Designing a minibinder against a DUF1488 family protein from Alphaproteobacteria

Target sequence: MHDDAPNIVYSGESQSFVVDGYRFDIQIYRGEDEAEWLLEVVDSAGASHVWEDRFRSDKDARHAALNALEDVGAEAFMRGDEQGDVVPFHK

Starting binder sequence: RIYRFSLRGVKNPKDAVEKAENIVKDAERLIRRLLSSKKIQRIFINGAEEALREFRRRVLKDPKKYEKALKLWIHMMIDVLKGARKMAEALAAQ

Structure prediction before any mutation:
Amino acid sequence: MHDDAPNIVYSGESQSFVVDGYRFDIQIYRGEDEAEWLLEVVDSAGASHVWEDRFRSDKDARHAALNALEDVGAEAFMRGDEQGDVVPFHK
Amino acid sequence: RIYRFSLRGVKNPKDAVEKAENIVKDAERLIRRLLSSKKIQRIFINGAEEALREFRRRVLKDPKKYEKALKLWIHMMIDVLKGARKMAEALAAQ
């Protein structure tokens, strides 16, 4: 148990992309003491989409985000229609 | 599996705690949906509530890092939900 909140390390693979005219911010980060990467995509409406899986490779994390956006399309991704059993935490 | 939430309204440590409280409420609803055993539900619900108590303590001790703390804490809560789902799957396979 840490007394202070850990620092976050962002990967250089983090970057913004435009898909179907919508901007997405792909954030790949980890706690400074962790080996695996966390993946979050912030969409044009300001919602955060957070992957359950962790990634050993930051390049793999970026590919996962891009593949999800390409497979689903930007508008469906923002609605969450193609995310299976994913339940939003807060509306 | 992808979870959706927003941090746009989180502008200070108090907002961060309120967000965490709401995330725990949502997590508890999902745990109750996933698992039929009240005993097993209590295990995961107690874990989520303990995580919330630790988040509050951490933010109180170092308020300026509330955003970083929340970002990482959300993944801890996703791990709790993953555990509850895996338990539900294991019980269904029996």

Each reported effect came from a computed assessment of a predicted complex, so neither structures nor outcomes were measured.

1. When I78->V was introduced into the starting binder, predicted binding improved greatly. This position in the binder's third helix rested against target V50 and E52 with either side chain, but with valine present, binder I74 also reached V50. Removing one carbon may have let the helix settle more snugly onto the target strand. This variant became the incumbent, the design on which further changes were made.

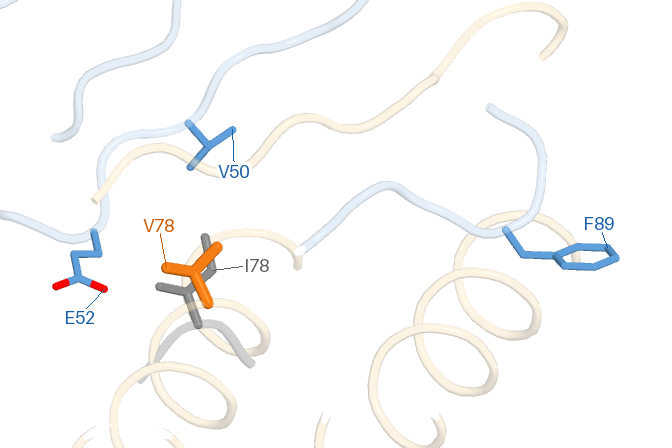
I78->V near target V50, E52 and F89, with the old side chain gray, the new one orange and target residues blue. Throughout, dashed lines are the polar contacts of just the one model drawn; some don't hold up in repeat predictions, and the text doesn't count them.

2. What the Y3->Q, N22->T and K82->D variant did to predicted binding, relative to the incumbent, was reduce it sharply. Binder Y3 had hydrogen-bonded to the backbone of target V50 and to E52, whereas glutamine merely touched E52. Binder position 22 lost target H90, and the new D82 put a negative charge beside the target's acidic E52. The pose also shifted. Lost strand pairing and charge repulsion were both plausible causes, and the changes were dropped together.

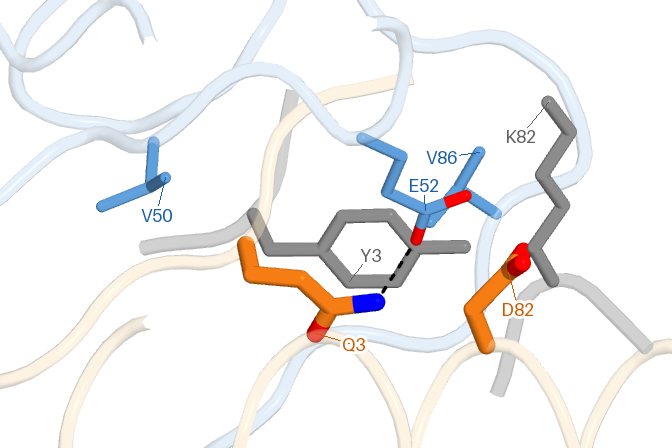
Y3->Q and K82->D with target V50, E52 and V86.

3. Predicted engagement of the target by the K19->H variant waned. In the binder's first helix, lysine had only grazed target H90, while histidine lay against target F89. Elsewhere, binder K61 lost its salt bridge to target D3, although other contacts formed. These differences did not clearly explain the decline, and K19 stayed.

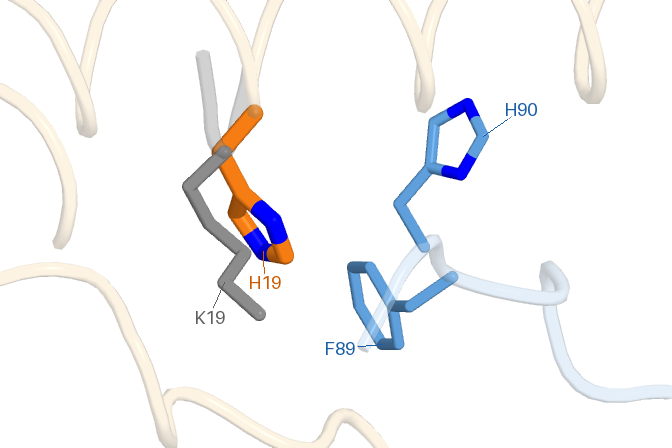
K19->H with target F89 and H90.

4. The combination of S6->L, R58->S and L72->E was expected to weaken the complex severely. Binder S6 and R58 had made only glancing contacts, but L72, in the third helix, had sat against target P6 and I8. Glutamate touched A5 and P6 instead, and the binder moved. A charge on this nonpolar patch was probably costly, although its effect was not isolated. None of the changes was kept.

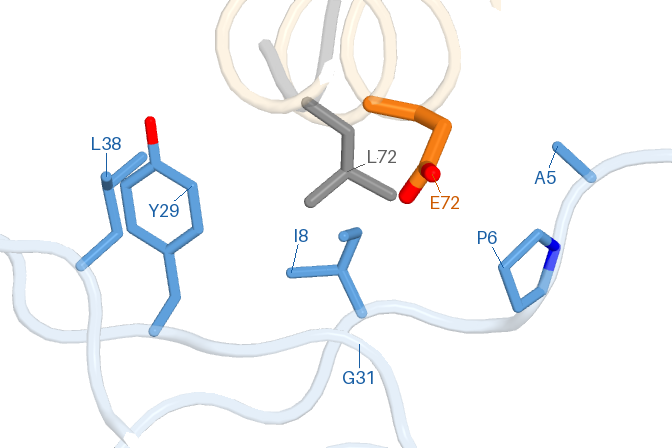
L72->E with target A5, P6, I8 and Y29.

5. When K82->H was introduced into the incumbent, modelled binding declined. Histidine in the third helix stayed against target E52 and even added a hydrogen bond to it. However, E52 lost its salt bridge with binder R85 and its packing with binder Y3. A long, positive side chain seemed to suit this acidic spot better than a mostly neutral ring, and K82 was retained.

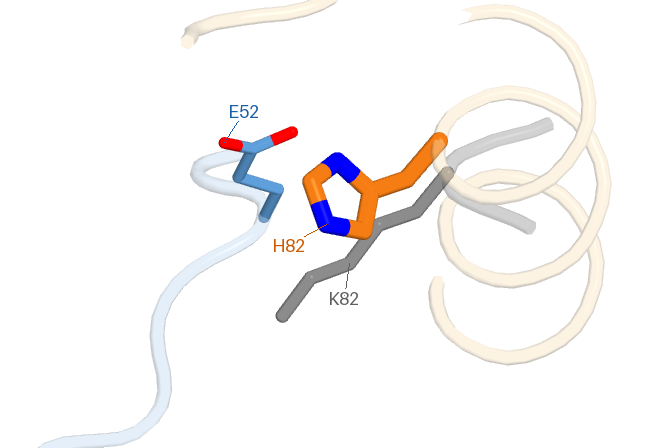
K82->H with target E52.

6. What S6->D, N12->S and A27->R together did to predicted binding was improve it. Neither D6 nor S12, both in binder loops, held a steady contact, but R27 in the first helix formed a salt bridge with target D85 where alanine had made no lasting contact. The pose shifted, and binder R1 gained a backbone hydrogen bond to target E52, a salt bridge to D81 and contact with V87. The R27 bridge was an appealing explanation, though untested alone. All three changes entered the incumbent.

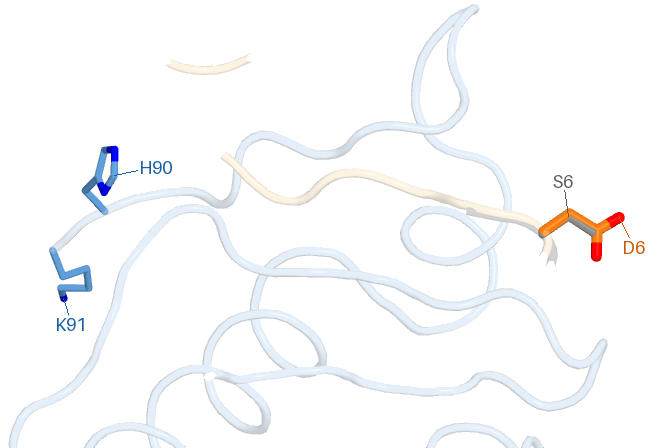
S6->D with target H90 and K91.

7. Engagement of the target by the I2->L variant was predicted to wane. From the binder's first strand, I2 had nestled among target H49, W51, F77, V86 and P88 and paired with the backbone of V86. Leucine kept only W51 and F77. Because the two side chains are isomers, the loss suggested that shape mattered, perhaps helped by isoleucine's preference for strands. I2 was kept.

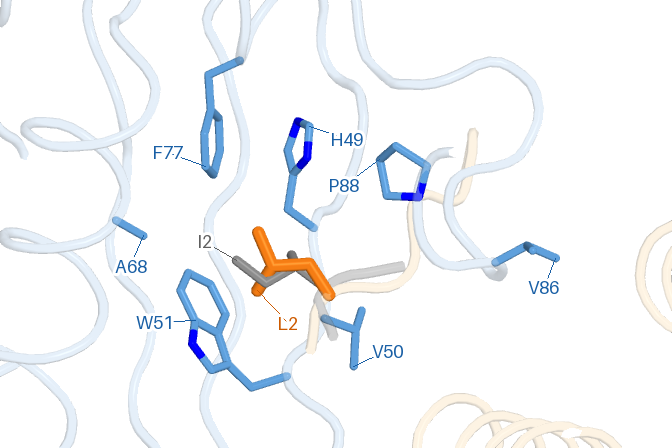
I2->L with target H49, W51, F77, V86 and P88.

8. The change F5->N was expected to weaken the complex substantially. This binder strand position kept its backbone hydrogen bond with target S48, but the small, polar asparagine gave up the ring's contact with target V50. Binder V78 lost V50 as well. Strand pairing apparently needed the support of nonpolar cover over that valine, and the incumbent stood.

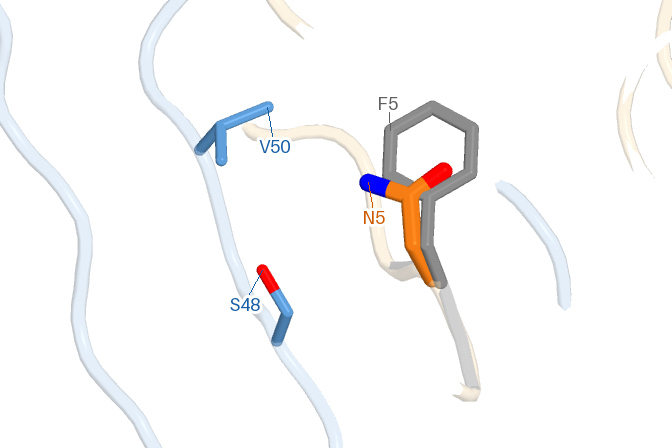
F5->N with target S48 and V50.

9. When K71->F was introduced, predicted binding fell steeply. This lysine in the binder's third helix had lain along target I8 and Y29, hydrogen-bonded to Q27 and formed a salt bridge with E40. Phenylalanine only leaned on E40. The site appeared to use both parts of lysine, its hydrocarbon stem and its charged tip, which a rigid, uncharged ring could not replace. K71 remained.

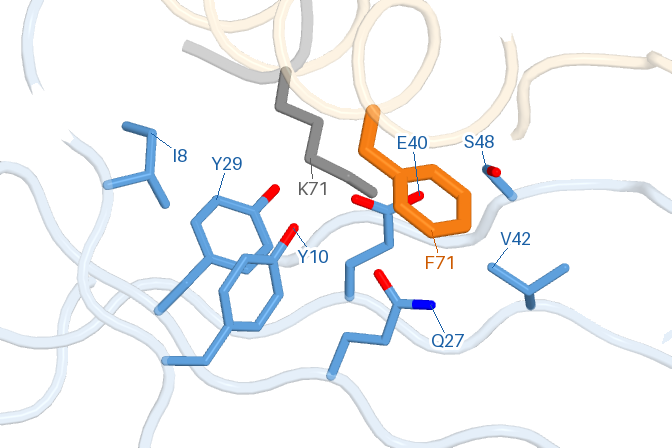
K71->F with target I8, Q27, Y29 and E40.

10. What the R4->G variant did to computed binding was reduce it. Arginine in the binder's first strand had touched target A47, H49 and G84 and hydrogen-bonded to the backbones of M78 and R79. Glycine preserved only the bond from its own backbone to target D85. Lost packing, a more flexible strand or both could have been responsible, and the change was discarded.

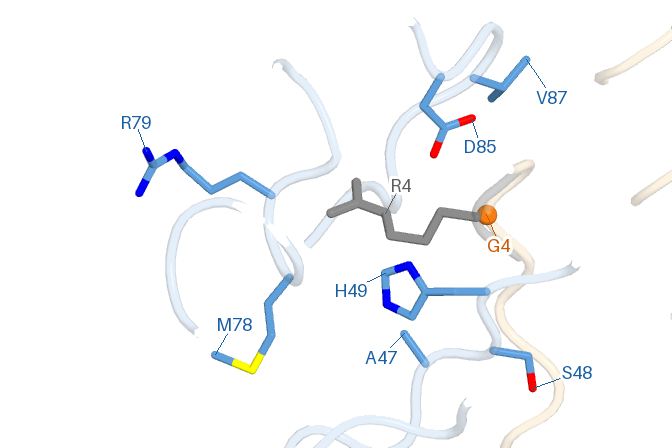
R4->G with target A47, H49, M78, R79 and D85.

11. Modelled engagement by the F5->Y, H75->Y and D79->Y variant waned markedly. Binder Y5 preserved the contacts of phenylalanine. In the third helix, Y75 gave up target Y29 and V50 and reached E34 and R54, while Y79 only brushed R54, with which aspartate had formed a salt bridge. The contacts hinted that the bulkier helix residues did the damage, but no single change could be blamed. The incumbent was unchanged.

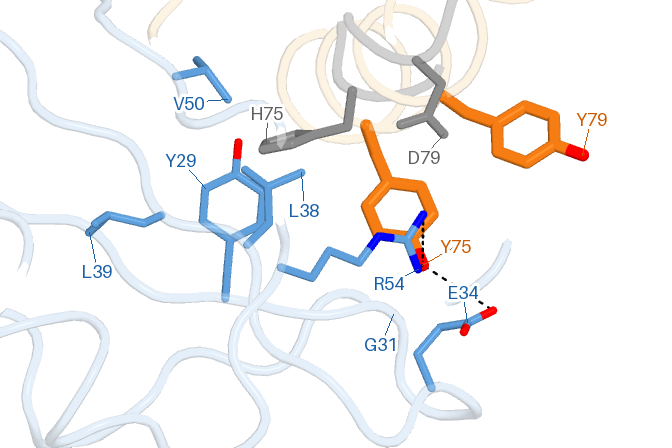
H75->Y and D79->Y with target Y29, E34, L38, V50 and R54.

12. The change I2->Y was expected to weaken the complex with the target. Tyrosine still met target H49, W51 and F77, but lost P88 and V86, including the backbone pairing. New contacts from binder R4, among them a salt bridge to target D43, did not rescue it. The larger ring may have fitted poorly between the target's strand and its terminal loop, and I2 stayed.

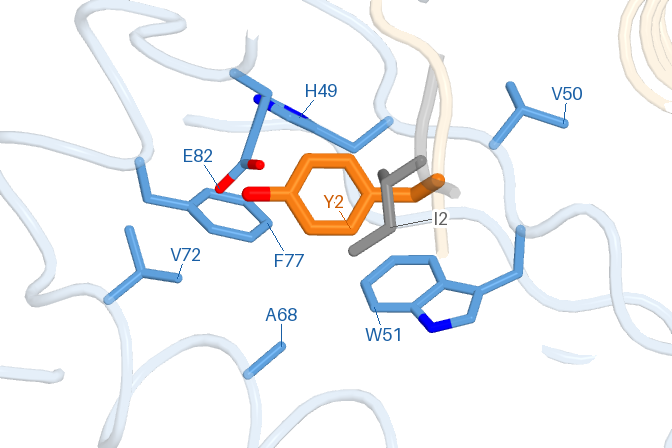
I2->Y with target H49, W51 and F77.

13. When F5->I was introduced into the incumbent, predicted binding declined. Like asparagine, isoleucine maintained the backbone bond to target S48 but failed to pack against V50. Its penalty was milder, suggesting that nonpolar character helped at this strand position but could not substitute for the reach of an aromatic ring. F5 was retained.

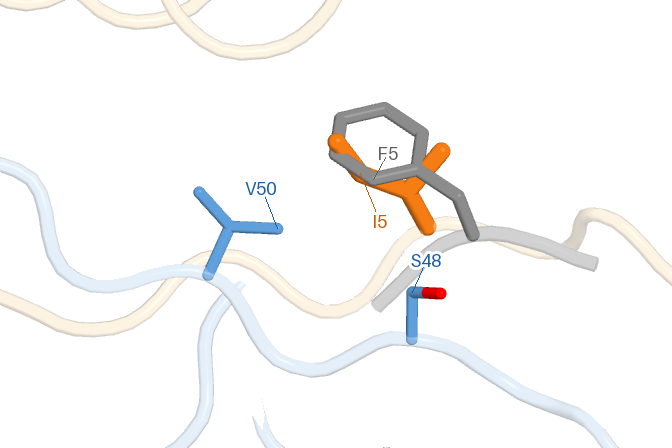
F5->I with target S48 and V50.

14. What I2->Y, R33->K and K61->R jointly did to modelled binding was reduce it. Binder Y2 again lost target V86 and P88. In the binder's first helix, K33 lacked arginine's salt bridge to target E82, while position 61 in the second helix remained at the fringe of the interface. Since I2->Y was unfavorable alone, it could have accounted for the decline. All three were set aside.

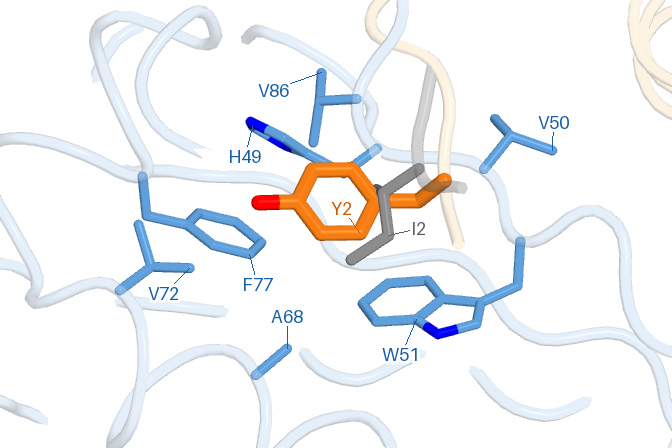
I2->Y with target H49, W51, F77 and V86.

15. Predicted engagement by the R1->K, R4->I and K65->G variant persisted essentially unchanged. Binder K1 kept the backbone pairing with target E52 but lost D81 and V87, binder I4 held only target H49, and the loop glycine let go of target A5 and N7. The contacts did not explain why so much loss cost so little. Those interactions may have been dispensable, or the changes may have offset one another. The incumbent was not replaced.

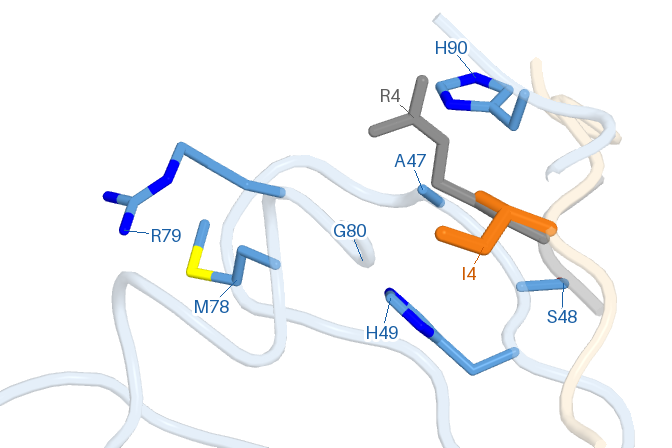
R4->I with target A47, H49, M78 and R79.

16. The change Y3->F was expected to loosen the complex. Phenylalanine preserved the binder strand's backbone bond with target V50 and still lay against E52, but without a hydroxyl it lost the hydrogen bond to E52. Neighboring binder I2 also parted from target F77 and V86. The hydroxyl probably helped to position this end of the strand, and Y3 was kept.

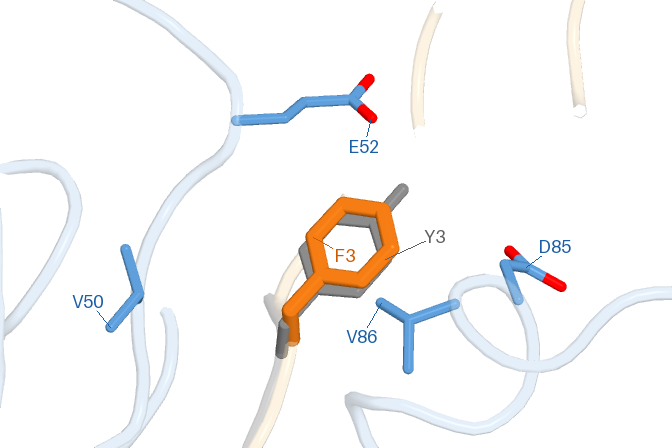
Y3->F with target V50, E52, D85 and V86.

17. When L7->E was introduced, computed binding dropped sharply. Leucine, in the loop after the binder's first strand, had rested on target S48, whereas glutamate hardly reached G46 and A47. Contacts from binder R1 and I2 were lost too. A carboxylate is costly to shield from water and may have unsettled the adjoining strand. The change was not carried forward.

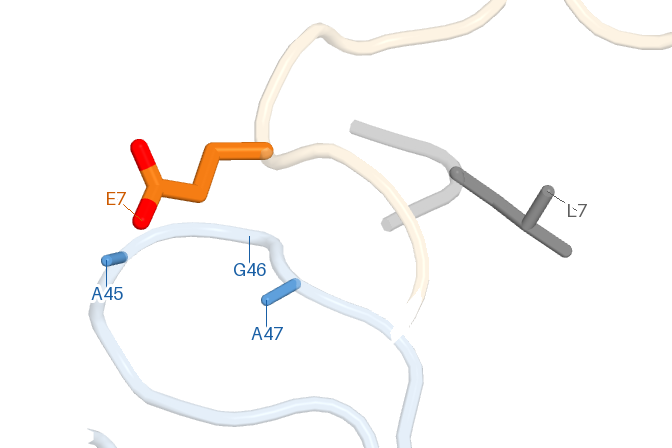
L7->E with target A45, G46 and A47, the old binder overlaid on the new pose.

18. What the H75->M variant did to predicted binding, relative to the incumbent, was improve it. Histidine in the third helix had hydrogen-bonded to target Y29 and touched Y29, L38 and V50. Methionine kept only the Y29 packing and added a hydrogen bond from its backbone to target R54. Meanwhile, binder I2 gained target V50, and binder R8 gained target A45 and A47. A flexible, nonpolar side chain may have eased the overall fit. This variant became the incumbent.

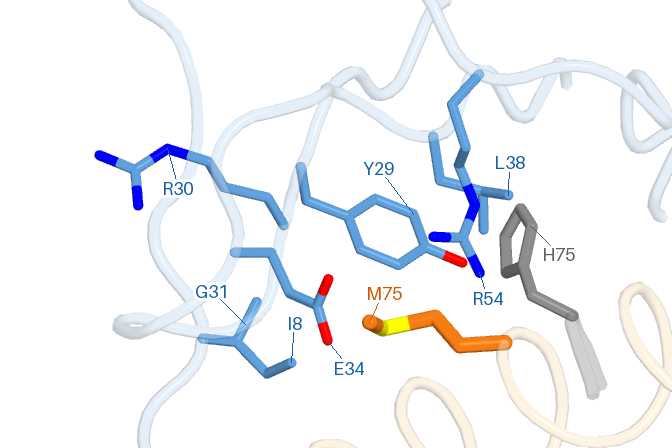
H75->M with target Y29, L38 and R54.

19. Engagement of the target by the I74->K variant waned in the prediction. Lysine in the third helix gained a salt bridge with target E40 and a hydrogen bond to S48, but surrendered isoleucine's contact with V50. Binder I2 also lost target V50 and V86. The new polar bonds apparently did not repay the lost nonpolar packing, and I74 stayed.

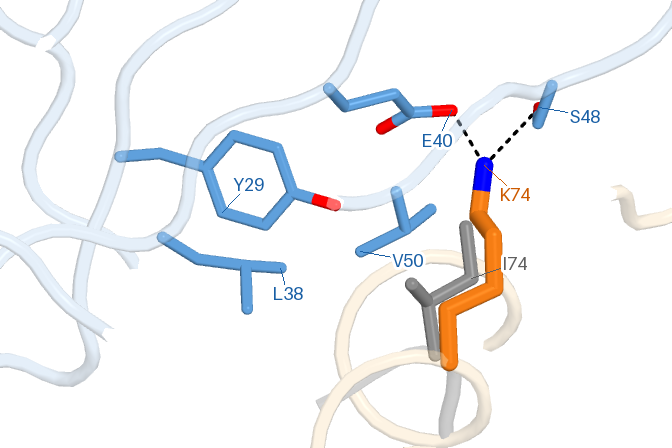
I74->K with target E40, S48 and V50.

The best design overall carried I78->V, S6->D, N12->S, A27->R and H75->M, and was predicted to bind far better than the starting binder, with a confidently modelled interface.

Final binder sequence: RIYRFDLRGVKSPKDAVEKAENIVKDRERLIRRLLSSKKIQRIFINGAEEALREFRRRVLKDPKKYEKALKLWIMMMVDVLKGARKMAEALAAQ

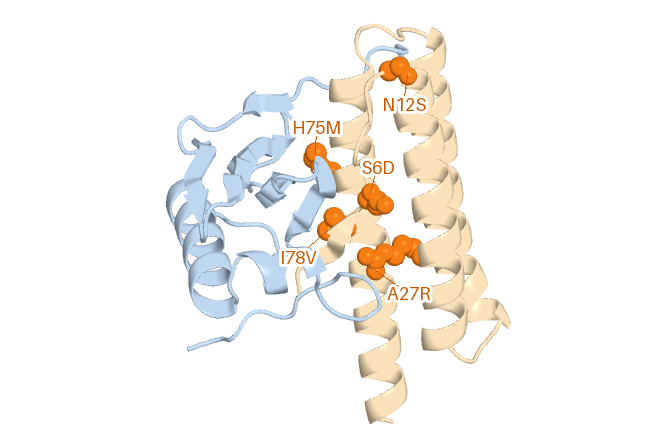
The whole final complex, with the target pale blue, the binder pale orange and side chains that differ from the start as orange spheres.

The predictions favored a binder whose first strand paired with the target backbone from S48 to E52 while its third helix covered the surface alongside. On the binder strand, they preferred isoleucine at 2 against target H49, W51 and F77, tyrosine at 3 to bond with target E52, and phenylalanine at 5 to reach target V50. Binder position 4 did better with arginine than glycine, although isoleucine was tolerated alongside other changes.

On the binder helix, the predictions favored nonpolar I74 and compact V78 over target V50, leucine at 72 against target P6 and I8, and methionine at 75 against target Y29. Complementary charges surrounded this core: binder K71 met target E40, binder D79 met target R54, and binder K82 and R85 faced target E52 and D53. Binder R27 added a bridge to target D85, though its benefit was seen only in combination.

The predictions argued against reshaping binder I2, removing the hydroxyl of Y3, shrinking F5, replacing K71 or K82 with a ring, and placing glutamate at 7 or lysine at 74. Less directly, they disfavored acids at binder positions 72 and 82 and the pair of tyrosines at 75 and 79. Above all, they favored close nonpolar packing around target V50, even over an extra salt bridge.